User: Here is the target, the bacterial UPF0250 protein A3E87_08110: MPTEQPSALQFPCEFPIKVIGNNSETFEIEVLTIIKQYVRNLRENAIRTKPSKNSKYLAITITINAQSQQQLDTIYQALNQCPLVQIAL
And here is the starting nanobody: QVQLQESGGGLVQAGGSLRLSCAASGRTISDLVIGWFRKAPGKEREFVAAIILSDDDAYYADSVKGRFAFSRDNAKNTVYLQMNSLKPEDTAVYYCVAKVLHSEGLSAEDFALYWGQGTQVTVSS

Co-folded model of the target and the binder:
């Protein structure tokens, strides 16, 4: 769902990106790789993970200091096209 | 292919409740991740909640935790989002989105996002 309107968010802002995928080492690495392509100053404590109750799936929350709506849109496009990502929220 | 039909929006007073429905066809909901996004005028879309139906694992945005809850009706192939203690800030068009869980090899369907049409929720003060 692309946006065509100016963002109401006041940039820069702290923004939590939530990504759900199959629980694997490569999933975590790939998500971080994608995020780091578009975010220069990712803090050490920016990442939280929560496995599903049977550990089949992992939810990763990455809190970034978002600089613009274009940055956010680009990140979500990349995540949603990643084969290891079930969904980016 | 998956098709989604949203319903259950409307006008409600602050503190009130609504239940949104996302009815799926083409796939059983146990094969899906179903999420809800919302879009208010002048704001960017916002993640609300998501559920992995095979495990009933739900994830909620901090702004809605404790107020919103998923449920399901397998016979109707429908996922519900119960929204309680509604605030004017919850006013938005709510969209359900689905993606097929990929548990084995990857296909074009494994990347497809399926969107509902949106349902308006308006919370008056």
């Amino acid at each position: 769902m692309p946006t065509e309107q100016p963002s109401a968010l006041q940039f820069p802002c702290e923004f939590p990106i939530k990504v759900i995928g199959n629980n694997s080492e490569t999933f975590e690495i790939e998500v971080l790789t994608i995020i780091k392509q578009y975010v220069r100053n990712l803090r050490e404590n920016a990442i939280r993970t929560k496995p599903s109750k049977n550990s089949k799936y992992l939810a990763i929350t990455i809190t970034i200091n978002a600089q613009s709506q274009q940055q956010l849109d680009t990140i979500y496009q990349a995540l949603n096209q990643c084969p290891l990502v079930q969904i980016a929220l | 292919q998956v098709q989604l039909q949203e319903s259950g929006g409307g006008l409600v007073q602050a503190g009130g409740s609504l239940r949104l429905s996302c009815a799926a066809s083409g796939r059983t909901i146990s094969d899906l991740v179903i999420g809800w996004f919302r879009k208010a005028p002048g704001k960017e879309r916002e993640f609300v909640a998501a559920i992995i139906l095979s495990d009933d694992d739900a994830y909620y945005a901090d702004s809605v935790k404790g107020r919103f809850a998923f449920s399901r009706d397998n016979a109707k192939n429908t996922v519900y989002l119960q929204m309680n203690s509604l605030k004017p800030e919850d006013t938005a068009v709510y969209y359900c989105v689905a993606k097929v869980l990929h548990s084995e090899g990857l296909s074009a369907e494994d990347f497809a996002l399926y969107w509902g049409q949106g349902t308006q929720v308006t919370v008056s003060s």
Where is the site?

Expert: It spans the target's strand residues, including K18, I20, Y57 and Q86 to L89, the loops around N54 and P83, and the helix bearing N80 and Q81. Numbering is sequential along each chain. Every structure and binding verdict here comes from computation, not measurement. Each candidate is compared with the parent, the best design so far. Initially that is the starting nanobody, whose placement on the target is uncertain.

User: Any predicted binding penalty from V97I+L113G?

Expert: Yes, a penalty. In CDR3, position 97 gains a methyl group and 113 loses its side chain. Neither parent nor candidate docks reliably, so contacts cannot say which mutation is responsible.

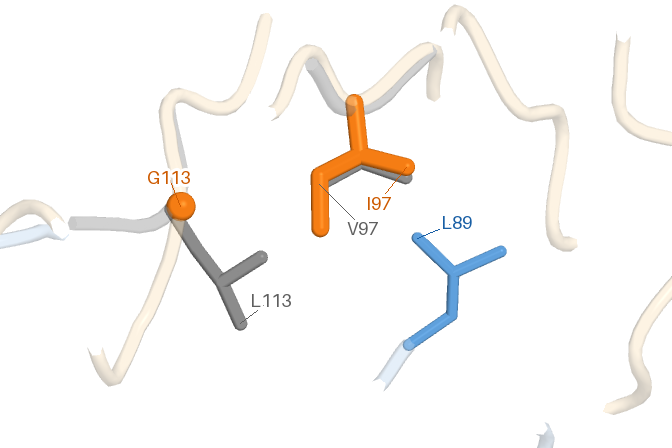
V97I+L113G near target L89, with the parent overlaid on the candidate's pose and old side chains gray, new ones orange and target residues blue. These views use one predicted model apiece and draw its polar contacts as dashes; some don't hold up in repeat predictions, and the text doesn't count them.

User: Would you expect A58T+L113F to help this binder engage the target?

Expert: No, it should hinder engagement. CDR2 gains a hydroxyl and CDR3 an aromatic ring, but the pose stays unresolved and the cause unclear.

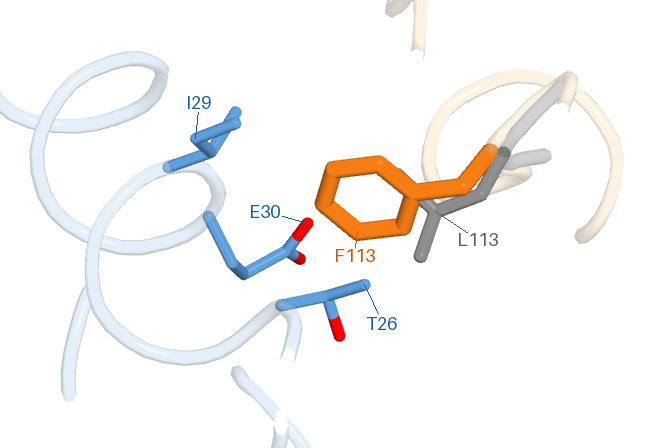
L113F near target T26, I29 and E30, with the parent overlaid on the candidate's pose.

User: Which direction does predicted binding move with I52V+D57E?

Expert: Downward. These conservative CDR2 mutations shorten a hydrophobic side chain and lengthen an acidic one. There are no dependable contacts to compare.

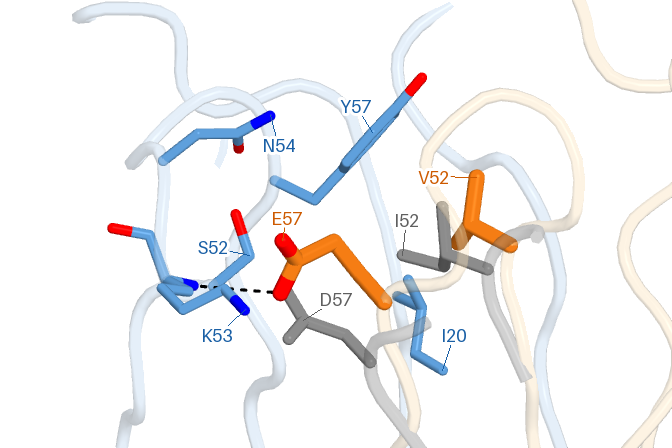
I52V+D57E with target I20, S52, K53, N54 and Y57.

User: Does V33M+I52V carry a modelled binding penalty?

Expert: It does. CDR1 gains a longer, flexible side chain, and placement remains uncertain. I52V appears in both this candidate and the previous one, but never alone, so it is only a suspect.

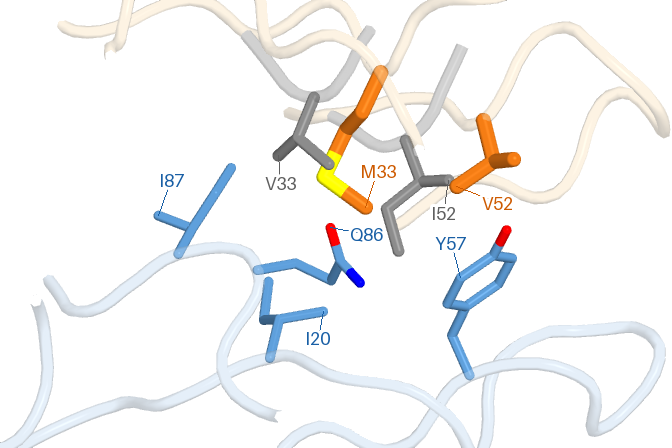
V33M+I52V with target I20, Y57, Q86 and I87.

User: Should S54R+D57K help engagement?

Expert: No, it should hinder it. CDR2 gains two positive charges and loses a negative one without finding a definite pose, so any electrostatic explanation is a guess.

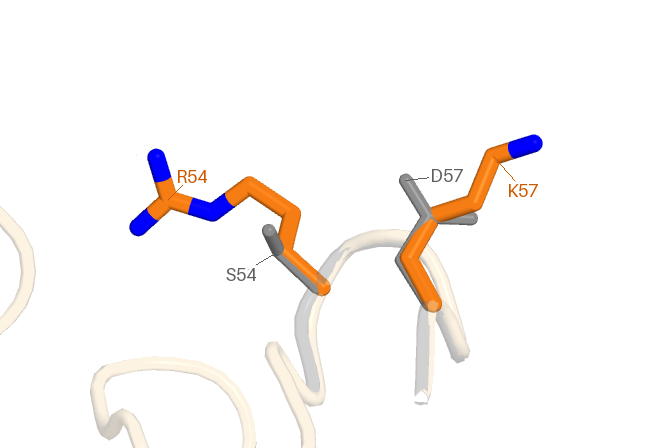
S54R+D57K, with the parent overlaid on the candidate's pose and no target residue near enough to draw.

User: Where does computed binding go with H102A?

Expert: Nowhere; it stays about flat. A pose does emerge, with this CDR3 alanine hydrogen-bonding through its backbone to the target's Q86, a bond that needs no particular side chain. The starting design remains the parent.

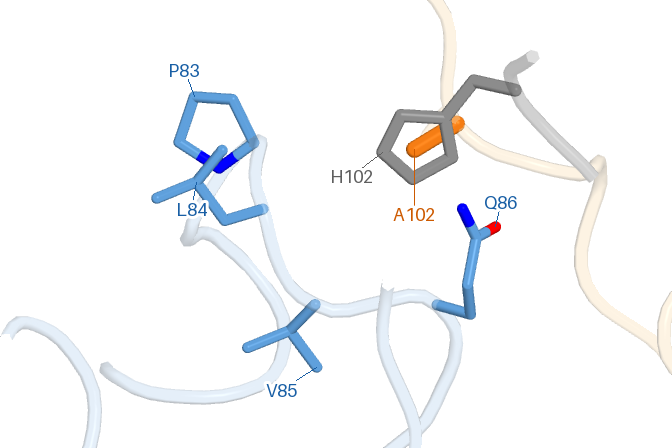
H102A with target P83, L84, V85 and Q86.

User: Is a binding penalty predicted for D55V+L106Y?

Expert: Yes. A CDR2 acid becomes hydrophobic and a CDR3 leucine becomes aromatic. Without a trustworthy pose, the loss goes unexplained.

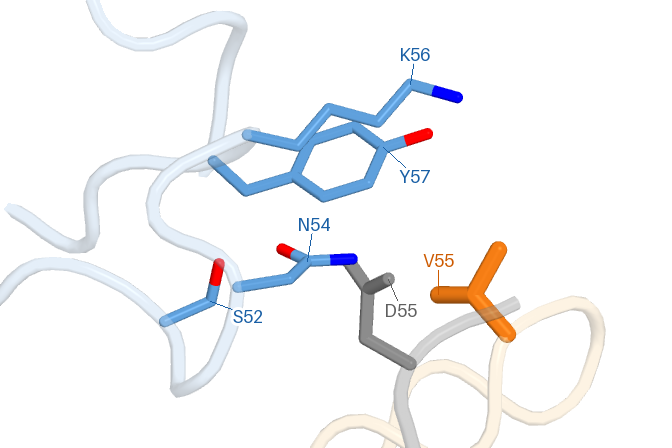
D55V with target S52, N54, K56 and Y57.

User: Would you expect D55N to help?

Expert: Yes, it should help, and this candidate becomes the parent. The nanobody now settles into a pose, with its N55 grazing the target's N54, K56 and Y57. Asparagine keeps aspartate's size and polarity without the charge. Thinning CDR2's run of acids may help, though such light contacts don't establish why.

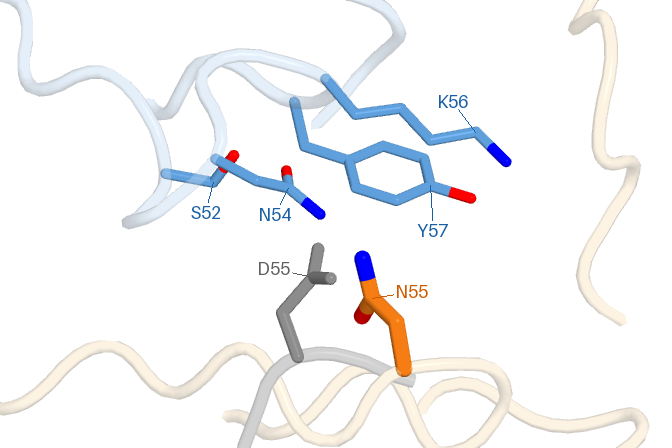
D55N with target S52, N54, K56 and Y57.

User: Which way does predicted binding move with N55Y+Y59R?

Expert: Sharply downward. In the parent, the binder's N55 skims the target's loop while its Y59 rests against target I20, S52 and A59. The candidate loses that defined pose. A charged arginine may suit this largely nonpolar patch poorly, or tyrosine may crowd the loop.

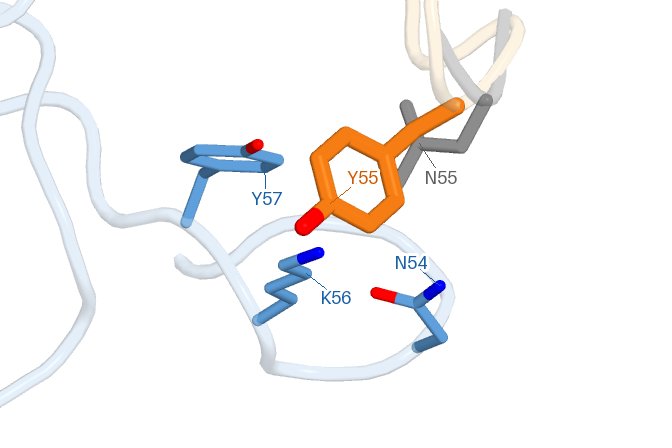
N55Y near target N54, K56 and Y57, with the candidate overlaid on the parent's pose.

User: Any modelled penalty from H102A+F111L?

Expert: Yes, a penalty. The parent's H102 bonds through its backbone to target Q86, and its F111 lies against target Q81 and P83. Afterward the pose is uncertain. H102A was neutral earlier, which casts suspicion on losing the phenyl ring, but that was in a different parent.

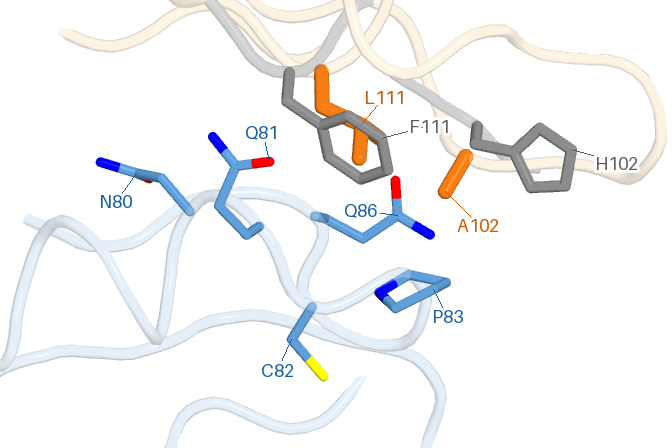
H102A+F111L with target N80, Q81, C82, P83 and Q86.

User: Would you expect K99H+V100N to improve engagement?

Expert: No, it should hinder it severely. In CDR3, K99 hydrogen-bonds to the backbone of target N80 and Q86 and lies along Q86 and I87, while V100 only brushes Q86. The candidate has no reliable placement. Histidine probably lacks lysine's reach, although V100N may contribute.

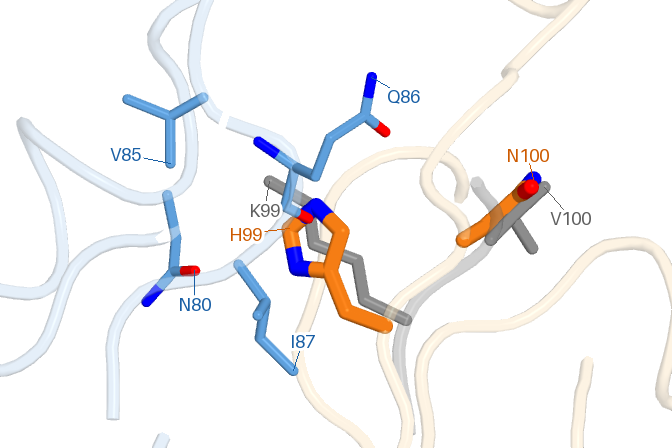
K99H+V100N near target N80, V85, Q86 and I87, with the candidate overlaid on the parent's pose.

User: Which direction does computed binding take with F111Q?

Expert: Steeply downward. The binder's ring no longer covers target Q81 and P83, and the pose becomes uncertain. This mutation comes alone, so position 111 clearly matters in the model. Aromatic rings stack well on proline, and a flexible, polar glutamine is presumably a poor substitute.

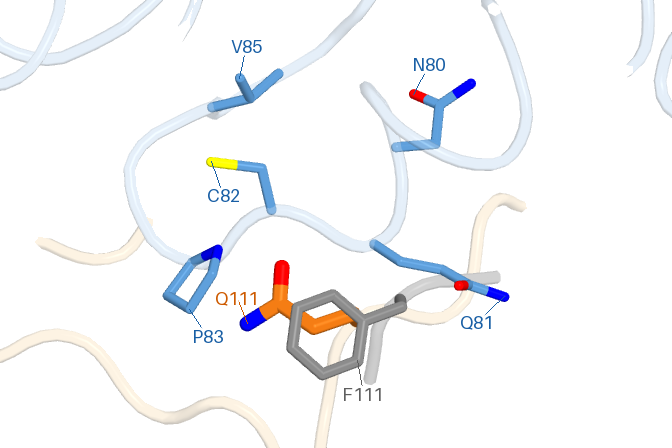
F111Q with target N80, Q81, C82, P83 and V85.

User: Any predicted penalty from Y59F+A112I?

Expert: None; it's a bonus, and both mutations enter the parent. The binder's F59 keeps tyrosine's contacts with target I20, S52 and A59 and adds Y57 and L58. Position 112 has no lasting target contact either way, and binder L113 leaves target N80. Dropping the hydroxyl may let the ring nestle closer, but an indirect effect of A112I remains possible.

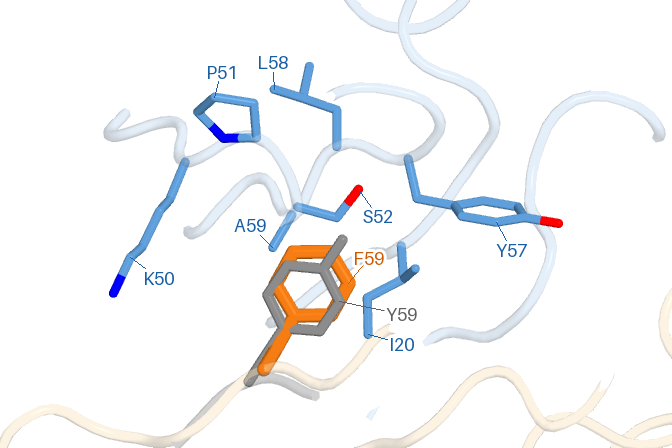
Y59F with target I20, K50, P51, S52, Y57, L58 and A59.

User: Should L101E+L113Q help the binder engage?

Expert: Yes, it should, giving a new parent. In CDR3, L101 leans on target Y57 and Q86, whereas E101 hydrogen-bonds to Y57. L113 sits against target I87, whereas Q113 only skims N80, I87 and A88. A carboxylate is a good partner for a tyrosine hydroxyl, a plausible source of the gain, though neither mutation is tested alone.

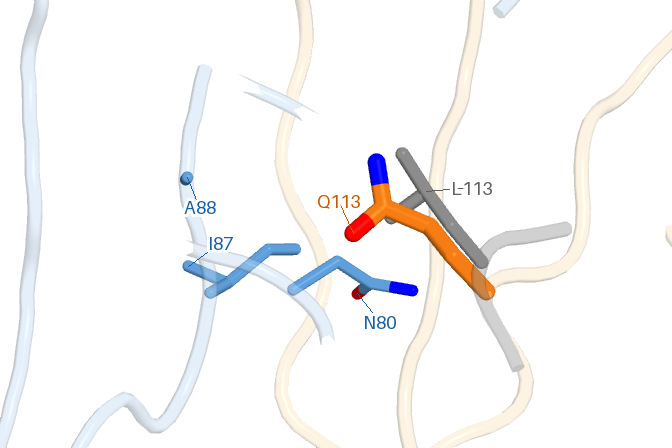
L113Q with target N80, I87 and A88.

User: Where does predicted binding go with D57H?

Expert: Far downward. Binder H57 still touches target S52, N54 and Y57, but its hydrogen bond goes to N54, where aspartate's goes to S52. Binder F59 also slips off target L58. New hydrogen bonds, from binder R45 to target Y76 and binder N55 to target Y57, don't compensate. A compact acid seems to fit this loop best.

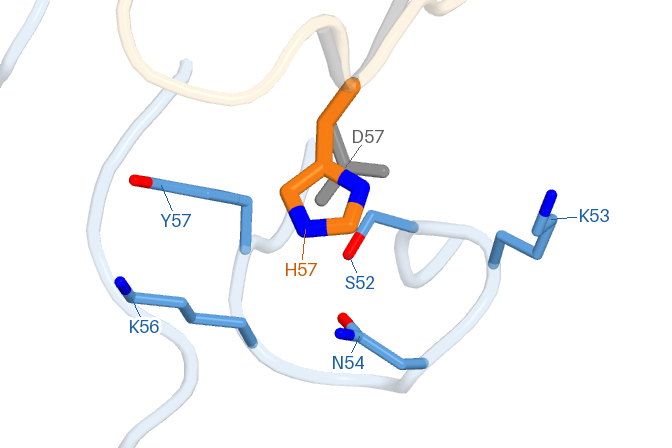
D57H with target S52, K53, N54, K56 and Y57.

User: Does the model penalize binding for V97H+L106A?

Expert: Yes, heavily. The binder's V97 touches target L89, but H97 meets I87 instead, and shortening L106 forfeits its contact with target P83. Elsewhere, binder R45 leaves target F15, and binder F59 leaves target Y57 and L58, although binder S54, Y95 and K99 gain contacts. Weakened hydrophobic packing at either mutated position could be responsible.

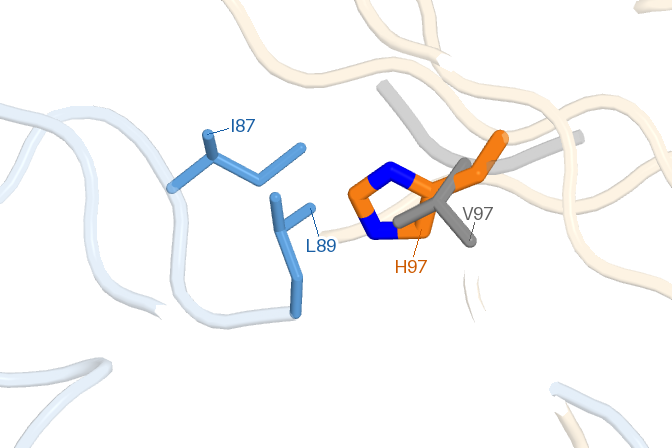
V97H with target I87 and L89.

User: Would you expect V97L+H102N to help engagement?

Expert: No, it should hinder it greatly. Binder L97 keeps target L89 and adds I87. N102 retains histidine's hydrogen bonds to target P83, V85 and Q86 but no longer nestles against P83. Binder K99 loses its bond to the target's N80 backbone, and binder R45 leaves target F15. Extra bulk at 97 or the missing ring at 102 may shift the fit.

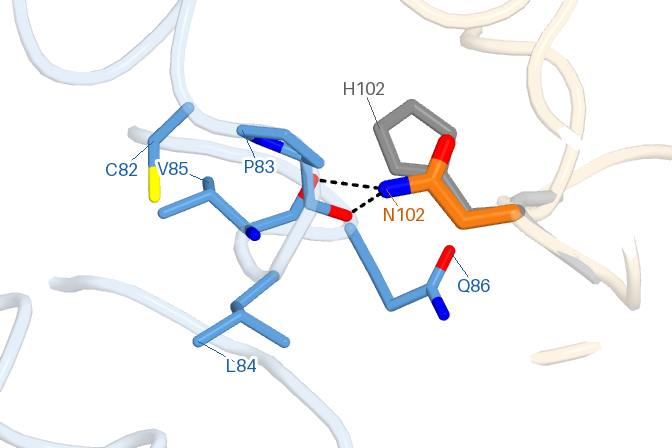
H102N with target C82, P83, L84, V85 and Q86.

User: Which direction does modelled binding move with A58T?

Expert: It stays essentially flat, so the parent is kept. Neither alanine nor threonine at this CDR2 position holds a target contact, which probably explains the tolerance.

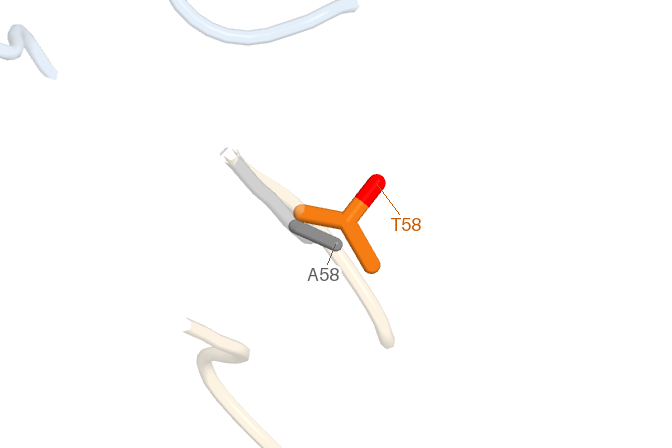
A58T, with no target residue near enough to draw.

User: Which design comes out best overall?

Expert: The one carrying D55N+Y59F+L101E+A112I+L113Q: QVQLQESGGGLVQAGGSLRLSCAASGRTISDLVIGWFRKAPGKEREFVAAIILSNDDAFYADSVKGRFAFSRDNAKNTVYLQMNSLKPEDTAVYYCVAKVEHSEGLSAEDFIQYWGQGTQVTVSS
It is predicted to bind far better than the start, with moderate confidence in the interface.

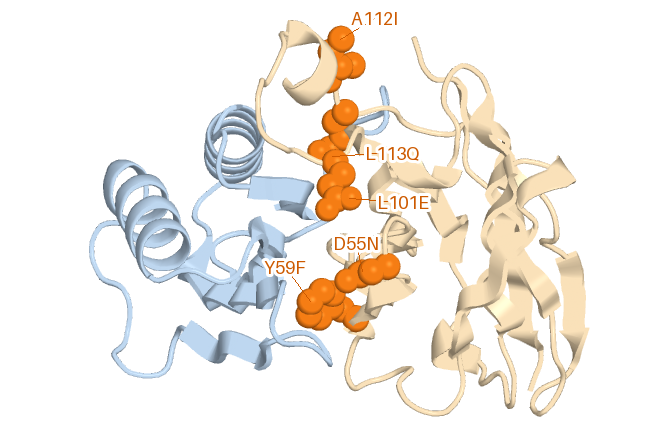
The whole final complex, with the target pale blue, the binder pale orange and side chains that differ from the start as orange spheres.

User: What does this target want from a binder?

Expert: Around the target's N80 to Q86, the predictions favor an aromatic ring at binder position 111, a long lysine at 99 reaching N80, and H102 and L106 against P83. Around the target's I20, S52 and Y57, they favor a compact acid at binder 57, phenylalanine at 59, a neutral amide at 55 and a hydrogen-bond acceptor such as E101.

Binder V33 and V97 meet the target's I87 and L89, and every candidate enlarging either valine fares worse. Framework residues F37, E44, R45, F47 and W115 extend the interface across the target's N-terminus, F15, K18, Y76 and L89, though none is tested.

The clearest things to avoid are glutamine at 111 and histidine at 57, each a large predicted loss on its own. The preferences at 33, 59, 97, 99, 101, 102 and 106 rest on paired mutations and are less certain.